The only histidine in the binding site sat on the target's first helix, one turn from an arginine. That target was a DNA-binding MarR family transcriptional regulator from Barrientosiimonas, possibly just one domain of it, and its partner was an 89-residue minibinder.

Target sequence: MGSTLAYDLHTLVRRLDREADRLLVPLGLSYRRYLTLLLVGELDGGTQRQVAETVDTSEAAMSRMLGALAGEGLVTIAPDAGNGHRKLVRLTADGRDLVDRASATLGDQLDDLVRSLGLDPDRLAAEVRTVREGLGA

Starting binder: MSLMEELLDLILDFFKGDPGAERAERVAERYERDPNEDDLRELERLVDRKLERIDREGGDISDETLDKYFQAKDALSGLRFFFKFFFAA

Modelled complex:
């Protein structure tokens, strides 16, 4: 039997993801779509394949999701001039606005919870970051 | 129900009613008894191949199917996370 730390971290993340989904309902956004928009903004002109590979999903599924987001005016999808099969994806101004509003909605809710339990969120974050960096990320 | 069983059930939900359901169930049962890299990779492959087949055959992936696909991929990510820390030797 290994350490319970990995189990506790995984279950915590799963609960946080479900809470984020609930908090984003008023914006008409799931947490997965929020994370996708966030990644698209970080890549800024990345390909659909790059987005799909980064989150370990099929290119077909990501193409469908990005197509829906484009139909909502949140991203643009354009052919890559150097490769006719590749599609480049960027956030629109509305997409950036939605990401910003979603981020504000999610806010520091975890930090507030941690403080309400008598713990220090900055120290916890530093320890988690140290572990993450130790895995060779 | 254990977290592993919950994650495997989420994966199998993607195959409900699909011709590949029996194979997915056999691999999931084998993984639950003896977690190993080959079975985990097979589960990952089966999920992706089902979606690719649907896309190729119809070109229309319903929102329900897409949601279940992402649910299965999240569950697979969880299984791979636990495999790395508890079962890889």
């Amino acid at each position: 039997m290994g350490s319970t730390l990995a189990y506790d971290l995984h279950t915590l993340v799963r609960r946080l993801d479900r809470e984020a989904d609930r908090l984003l309902v008023p914006l008409g956004l799931s947490y997965r779509r929020y994370l996708t928009l966030l990644l698209v903004g970080e890549l800024d002109g990345g390909t659909q394949r790059q987005v799909a590979e980064t989150v370990d999903t099929s290119e077909a599924a990501m193409s469908r999701m990005l197509g829906a987001l484009a139909g909502e005016g949140l991203v643009t999808i354009a052919p890559d001039a150097g490769n006719g099969h590749r599609k480049l994806v960027r956030l629109t101004a509305d997409g950036r606005d939605l990401v910003d509003r979603a981020s504000a909605t999610l806010g520091d809710q975890l930090d507030d919870l941690v403080r309400s339990l008598g713990l220090d969120p900055d120290r916890l974050a530093a320890e988690v970051r140290t572990v993450r960096e130790g895995l060779g990320a | 129900m254990s977290l592993m069983e919950e994650l495997l059930d989420l994966i199998l939900d993607f195959f409900k009613g699909d011709p590949g359901a029996e194979r997915a169930e056999r691999v999931a049962e084998r993984y639950e008894r003896d977690p190993n890299e080959d079975d985990l990779r097979e589960l990952e492959r089966l999920v992706d191949r089902k979606l690719e087949r649907i896309d190729r055959e119809g070109g229309d992936i319903s929102d329900e199917t897409l949601d279940k696909y992402f649910q299965a991929k999240d569950a697979l990510s969880g299984l791979r996370f636990f495999f790395k820390f508890f079962f890889a030797a």

Every structure and outcome here came from prediction, and no affinity was measured.

At the start, the binder's Leu3, Phe81 and Phe82 rested against that histidine, His10. The binder's fourth helix also laid Leu66, Tyr69 and Phe70 across a patch around the target's Thr57 and Ala61, while its Asp63 and Asp74 formed salt bridges with the target's Arg64 and Arg32, respectively.

Round 1 made the edits E44N and D67E, and the predicted change in binding was an increase. In the binder's third helix, the new Asn44 just brushed the target's Asp56, while position 67 had no lasting contact before or after. Removing a negative charge near an aspartate may have helped. This design became the current lead.

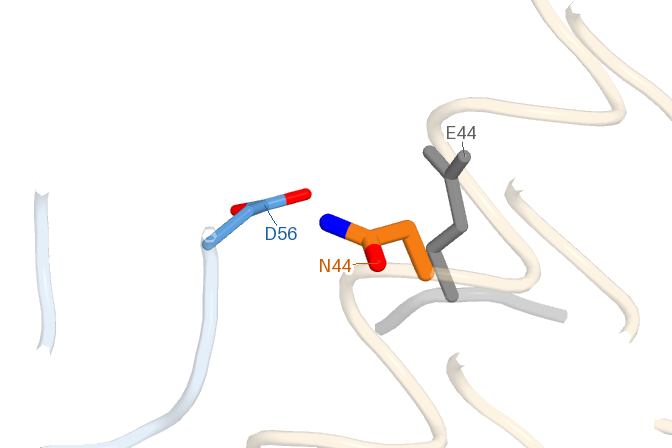
E44N beside the target's Asp56, with the old side chain in gray, the new one in orange and target residues in blue. Dashes in these pictures mark polar contacts in a single prediction; some don't hold up in repeat predictions, and the text doesn't count them.

Round 2 introduced F70R and K73Y, which left predicted affinity severely compromised. The binder's Phe70 had nestled against the target's Arg32, Thr57 and Met65, and its Lys73 had bonded to both the backbone and the charge of the target's Asp56. The variant could not be placed reliably, but an arginine beside Arg32 and a lost salt bridge were both plausible causes.

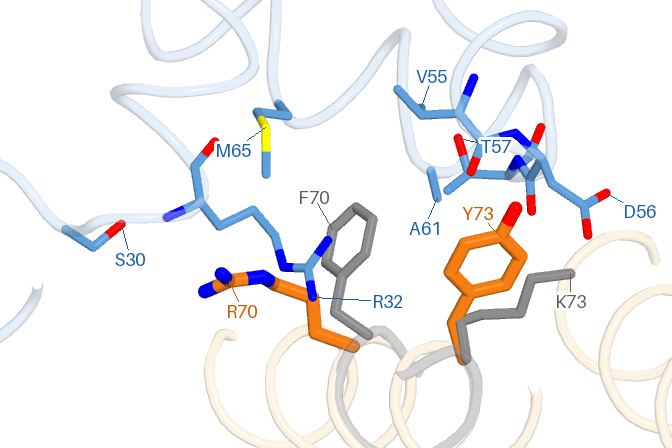
F70R and K73Y laid onto the earlier design's pose, near the target's Arg32, Asp56, Thr57 and Met65.

In round 3, modeling suggested that E52D and D74Y cost the binder affinity. Position 52 grazed the target's Ser58 either way. The binder's Tyr74 packed against and hydrogen-bonded to the target's Asp17, but gave up the salt bridge to Arg32, probably a poor exchange.

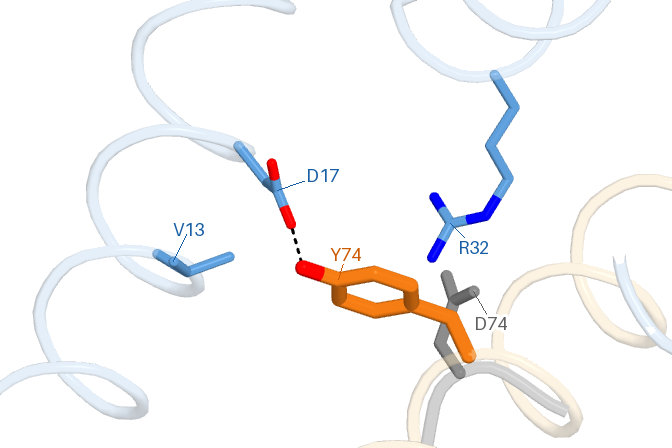
D74Y with the target's Val13, Asp17 and Arg32.

Round 4 tried Q71D alone, with essentially no change in predicted binding. Where glutamine had made no regular contact, the binder's Asp71 paired with the target's Arg32. That arginine already had an acidic partner, so a second may have added little. The edit was not kept.

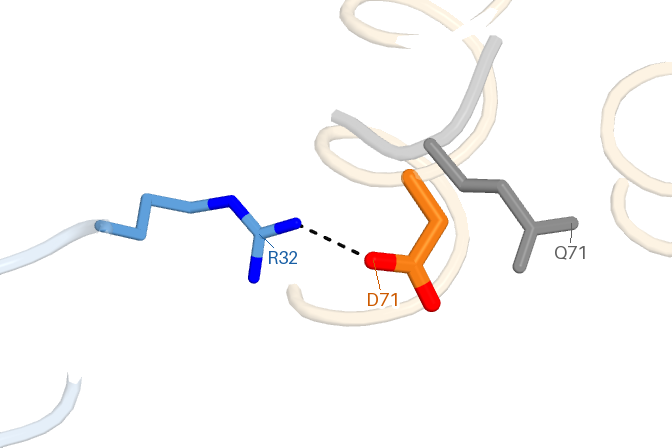
Q71D next to the target's Arg32.

With L51I and F86V in round 5, the binder's computed affinity improved. Ile51, in its third helix, touched the target's Ala60 and Ala61 more lightly than leucine had. Near the binder's tail, Val86 only skimmed the target's Ala6, whereas phenylalanine had covered Ser3 and Ala6. These lighter contacts did not explain the gain, but the design became the current lead.

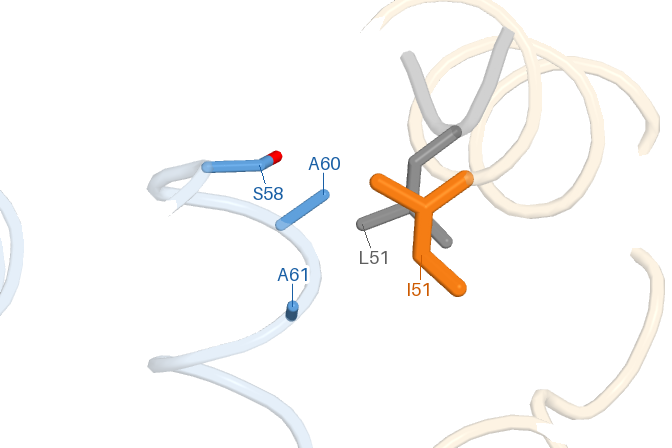
L51I facing the target's Ser58, Ala60 and Ala61.

After D9S and L76I in round 6, the model suggested that the binder retained about the same affinity. Neither position, in its first and fourth helices, engaged the target before or after. The current lead stayed in place.

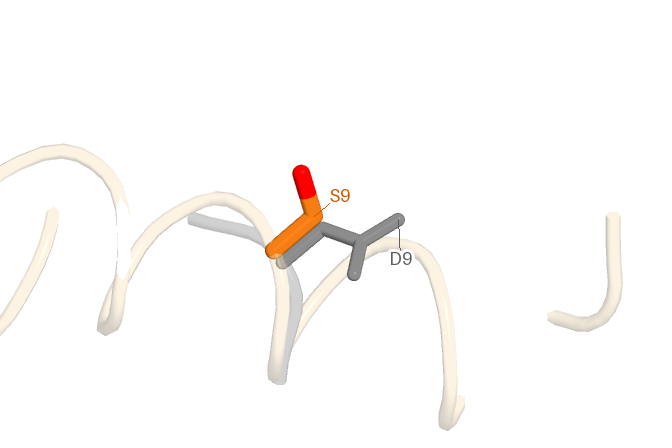
D9S, with no target residue close enough to draw.

Round 7 combined L3S, E6R, R80K and F81L, and predicted binding decreased. The binder's Leu3 had leaned on the target's Tyr7, His10 and Arg14, its Glu6 had paired with Arg14, its Phe81 had covered Ala6 and His10, and its Arg80 had grazed Asp56. No replacement held a contact. The weakened grip on the target's first helix was the likely cause, though no single edit could be blamed.

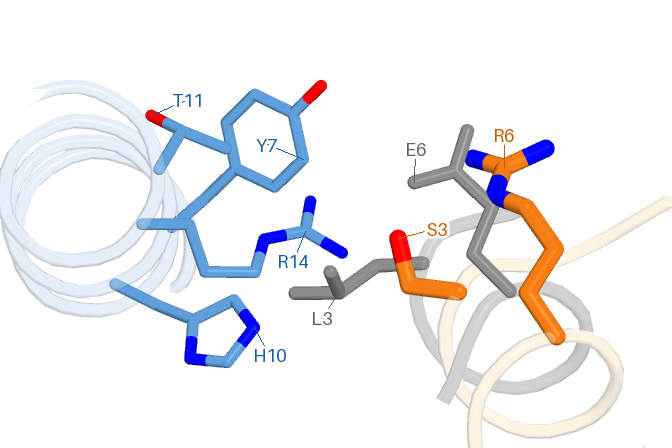
L3S and E6R opposite the target's Tyr7, His10, Thr11 and Arg14.

Round 8 brought I61E, F70D, R80H and F81Y, and modeled affinity was badly compromised. No trustworthy pose emerged. The edits altered the binder's Ile61, a loop residue that had held the target's Arg64, along with Arg80 and two packing phenylalanines. Both charges tried at position 70 had now accompanied a large drop, hinting that the pocket by the target's Met65 preferred a nonpolar ring.

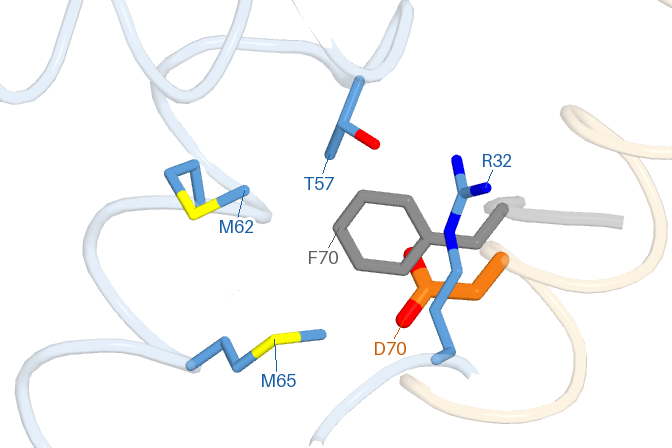
F70D among the target's Arg32, Thr57, Met62 and Met65.

For I51Y and S77T in round 9, modeling indicated a large loss of affinity. Binder position 77 stayed out of contact. Tyr51 pressed on the target's Ala60 and Ala61 and hydrogen-bonded to Arg64, but that arginine lost its bonds to the binder's Asp63 and Ile61 backbone, pairing with Asp55 instead. The bulky ring seemed to have disrupted a better arrangement.

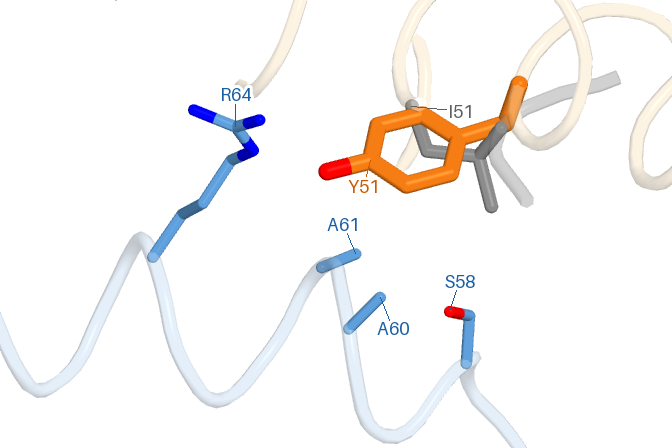
I51Y against the target's Ser58, Ala60, Ala61 and Arg64.

Round 10 paired D63Q with F82T, and the computed result was a decrease in binding. The binder's Thr82 sat closer against the target's His10 than phenylalanine had in the current lead. Neutral Gln63, however, merely grazed the target's Arg33, and its salt bridge to Arg64 was gone, as was the backbone bond from the binder's Ile61. Those losses looked the likelier cause.

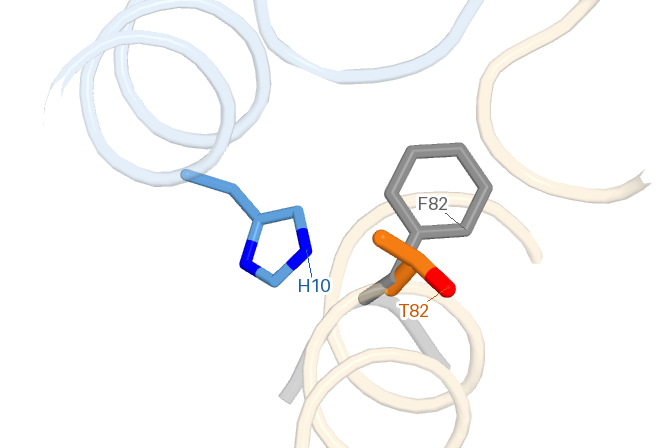
F82T beside the target's His10.

Round 11 introduced D34E, E52D, Q71D and F82L, giving improved predicted affinity. The binder's Leu82 settled onto the target's His10, its Asp52 hydrogen-bonded to Ser58, and its Asp71 again paired with Arg32, while loop position 34 remained out of contact. E52D and Q71D had both appeared before without a gain, and the credit could not be assigned to one edit. All four passed into the current lead.

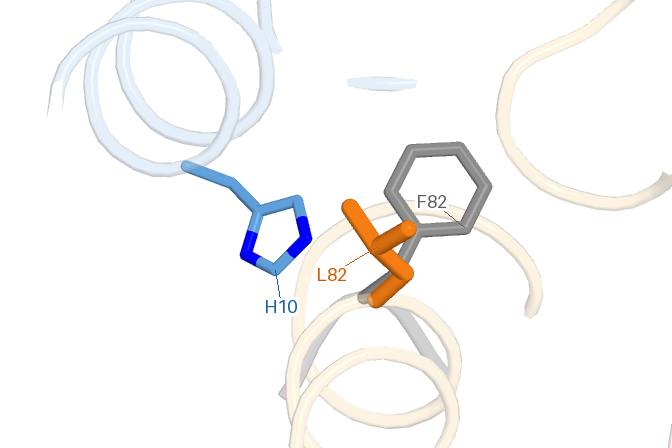
F82L beside the target's His10.

In round 12, modeling suggested that with Y69R and F85N the binder lost much of its affinity. No dependable pose was found. Its Tyr69 had lain across the target's Thr57 and Ala61 while hydrogen-bonding to the Ser58 backbone, a double role that arginine would struggle to copy. The binder's Phe85 had only brushed the target's Ser3 and Ala6, making Y69R the stronger suspect.

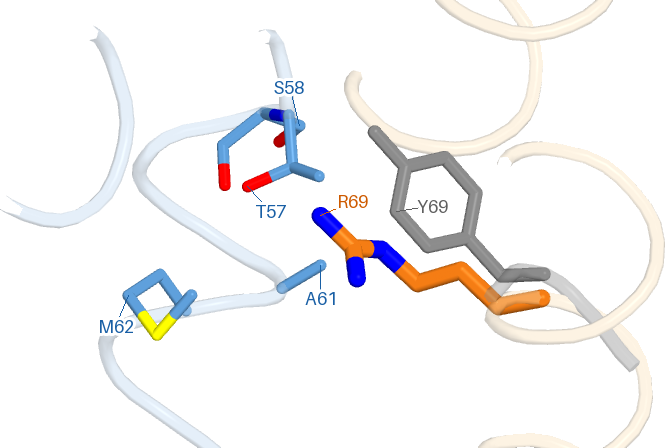
Y69R laid onto the earlier design's pose, near the target's Thr57, Ser58, Ala61 and Met62.

Round 13 tested I51Q and L66A, and predicted binding fell sharply. The binder's Gln51 kept the same faint contacts as isoleucine, but its Ala66 no longer reached the target's Ala61, Arg64 and Met65. Nearby hydrogen bonds and salt bridges also shifted. Leucine had probably been filling a space that a methyl group could not.

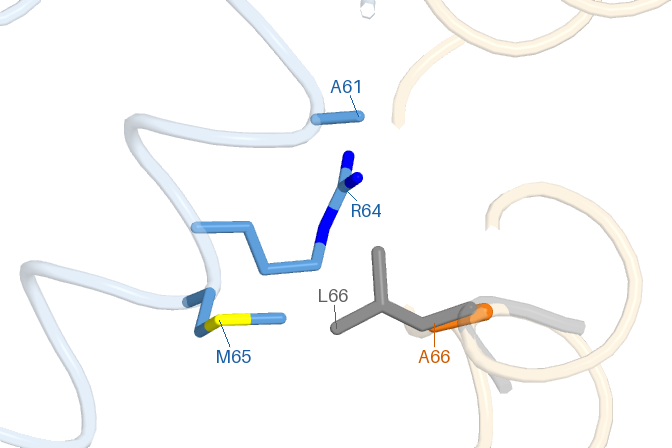
L66A facing the target's Ala61, Arg64 and Met65.

With F15M and K84P in round 14, computed affinity was compromised. Neither binder position held a contact before or after, so the interface offered no explanation. Proline may have distorted the end of the fourth helix, which carried the residues facing the target's Ala6 and His10.

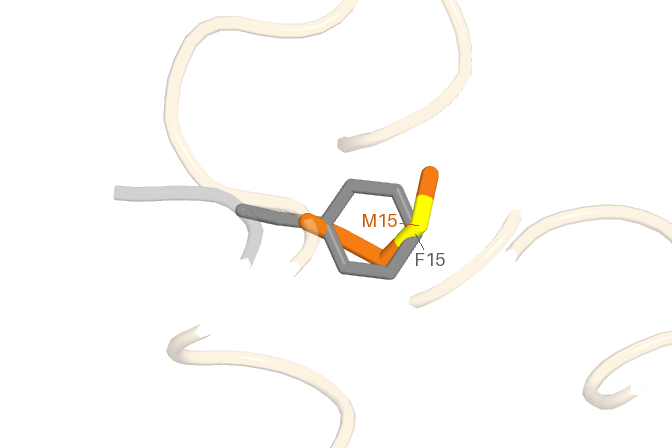
F15M, with no target residue close enough to draw.

In round 15, modeling suggested that the binder gained affinity from L3E alone. Its Glu3 kept leucine's packing against the target's Tyr7, His10 and Arg14 and extended it to Thr11. The carboxylate added a hydrogen bond to His10 and a salt bridge to Arg14, apparently suiting this polar, positively charged surface. The design became the current lead.

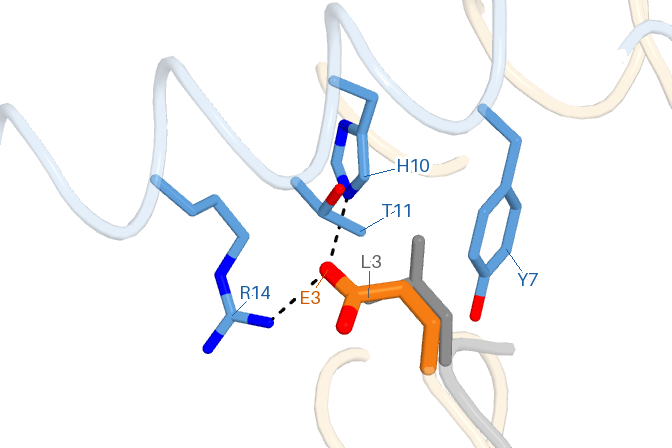
L3E with the target's Tyr7, His10, Thr11 and Arg14.

Round 16 made E3K and N44Q, and the predicted change in binding was a large decrease. The binder's Gln44 gained a hydrogen bond to the target's Asp56. Its Lys3, though, kept only the packing on His10 and put a positive charge near the target's Arg14, probably turning attraction into repulsion.

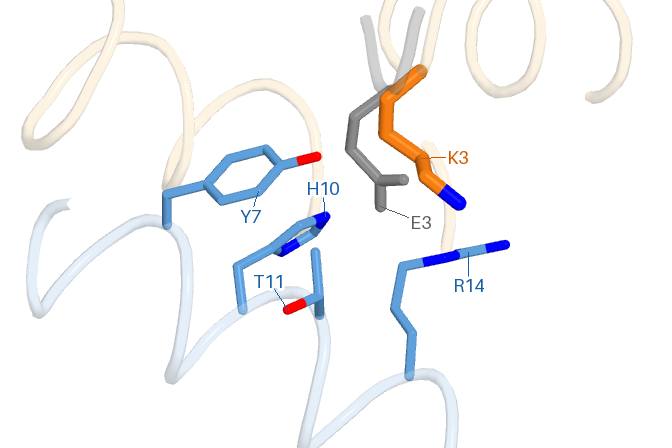
E3K with the target's Tyr7, His10, Thr11 and Arg14.

The best design was therefore the one from round 15, carrying L3E, D34E, E44N, L51I, E52D, D67E, Q71D, F82L and F86V. Its interface was modeled with confidence, and its predicted binding was far better than at the start.

Final binder: MSEMEELLDLILDFFKGDPGAERAERVAERYEREPNEDDLRELNRLVDRKIDRIDREGGDISDETLEKYFDAKDALSGLRFLFKFVFAA

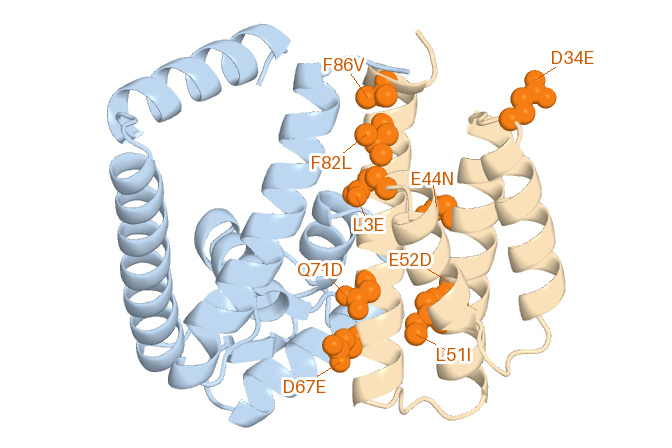
The final complex, with the target in pale blue, the binder in pale orange and side chains that differ from the start as orange spheres.

The predictions favored a nonpolar center ringed by well-placed charges. In the center, the binder's Leu66, Tyr69 and Phe70 covered the target's Thr57, Ala61 and Met65, and its Phe81 and Leu82 lay against His10. Around them, the target's arginines called for acids: Glu3 and Glu6 for Arg14, Asp63 for Arg64 and Asp74 for Arg32. The binder's Lys73 and Arg80 met the target's Asp56, and its Ile61 backbone helped hold Arg64.

The clearest single-edit lesson was glutamate at binder position 3, and most others came from combined edits. Those predictions argued against positive charges facing the target's Arg14, charged replacements for the binder's Tyr69 or Phe70, a small residue at 66, a bulky ring at 51 and proline in the fourth helix.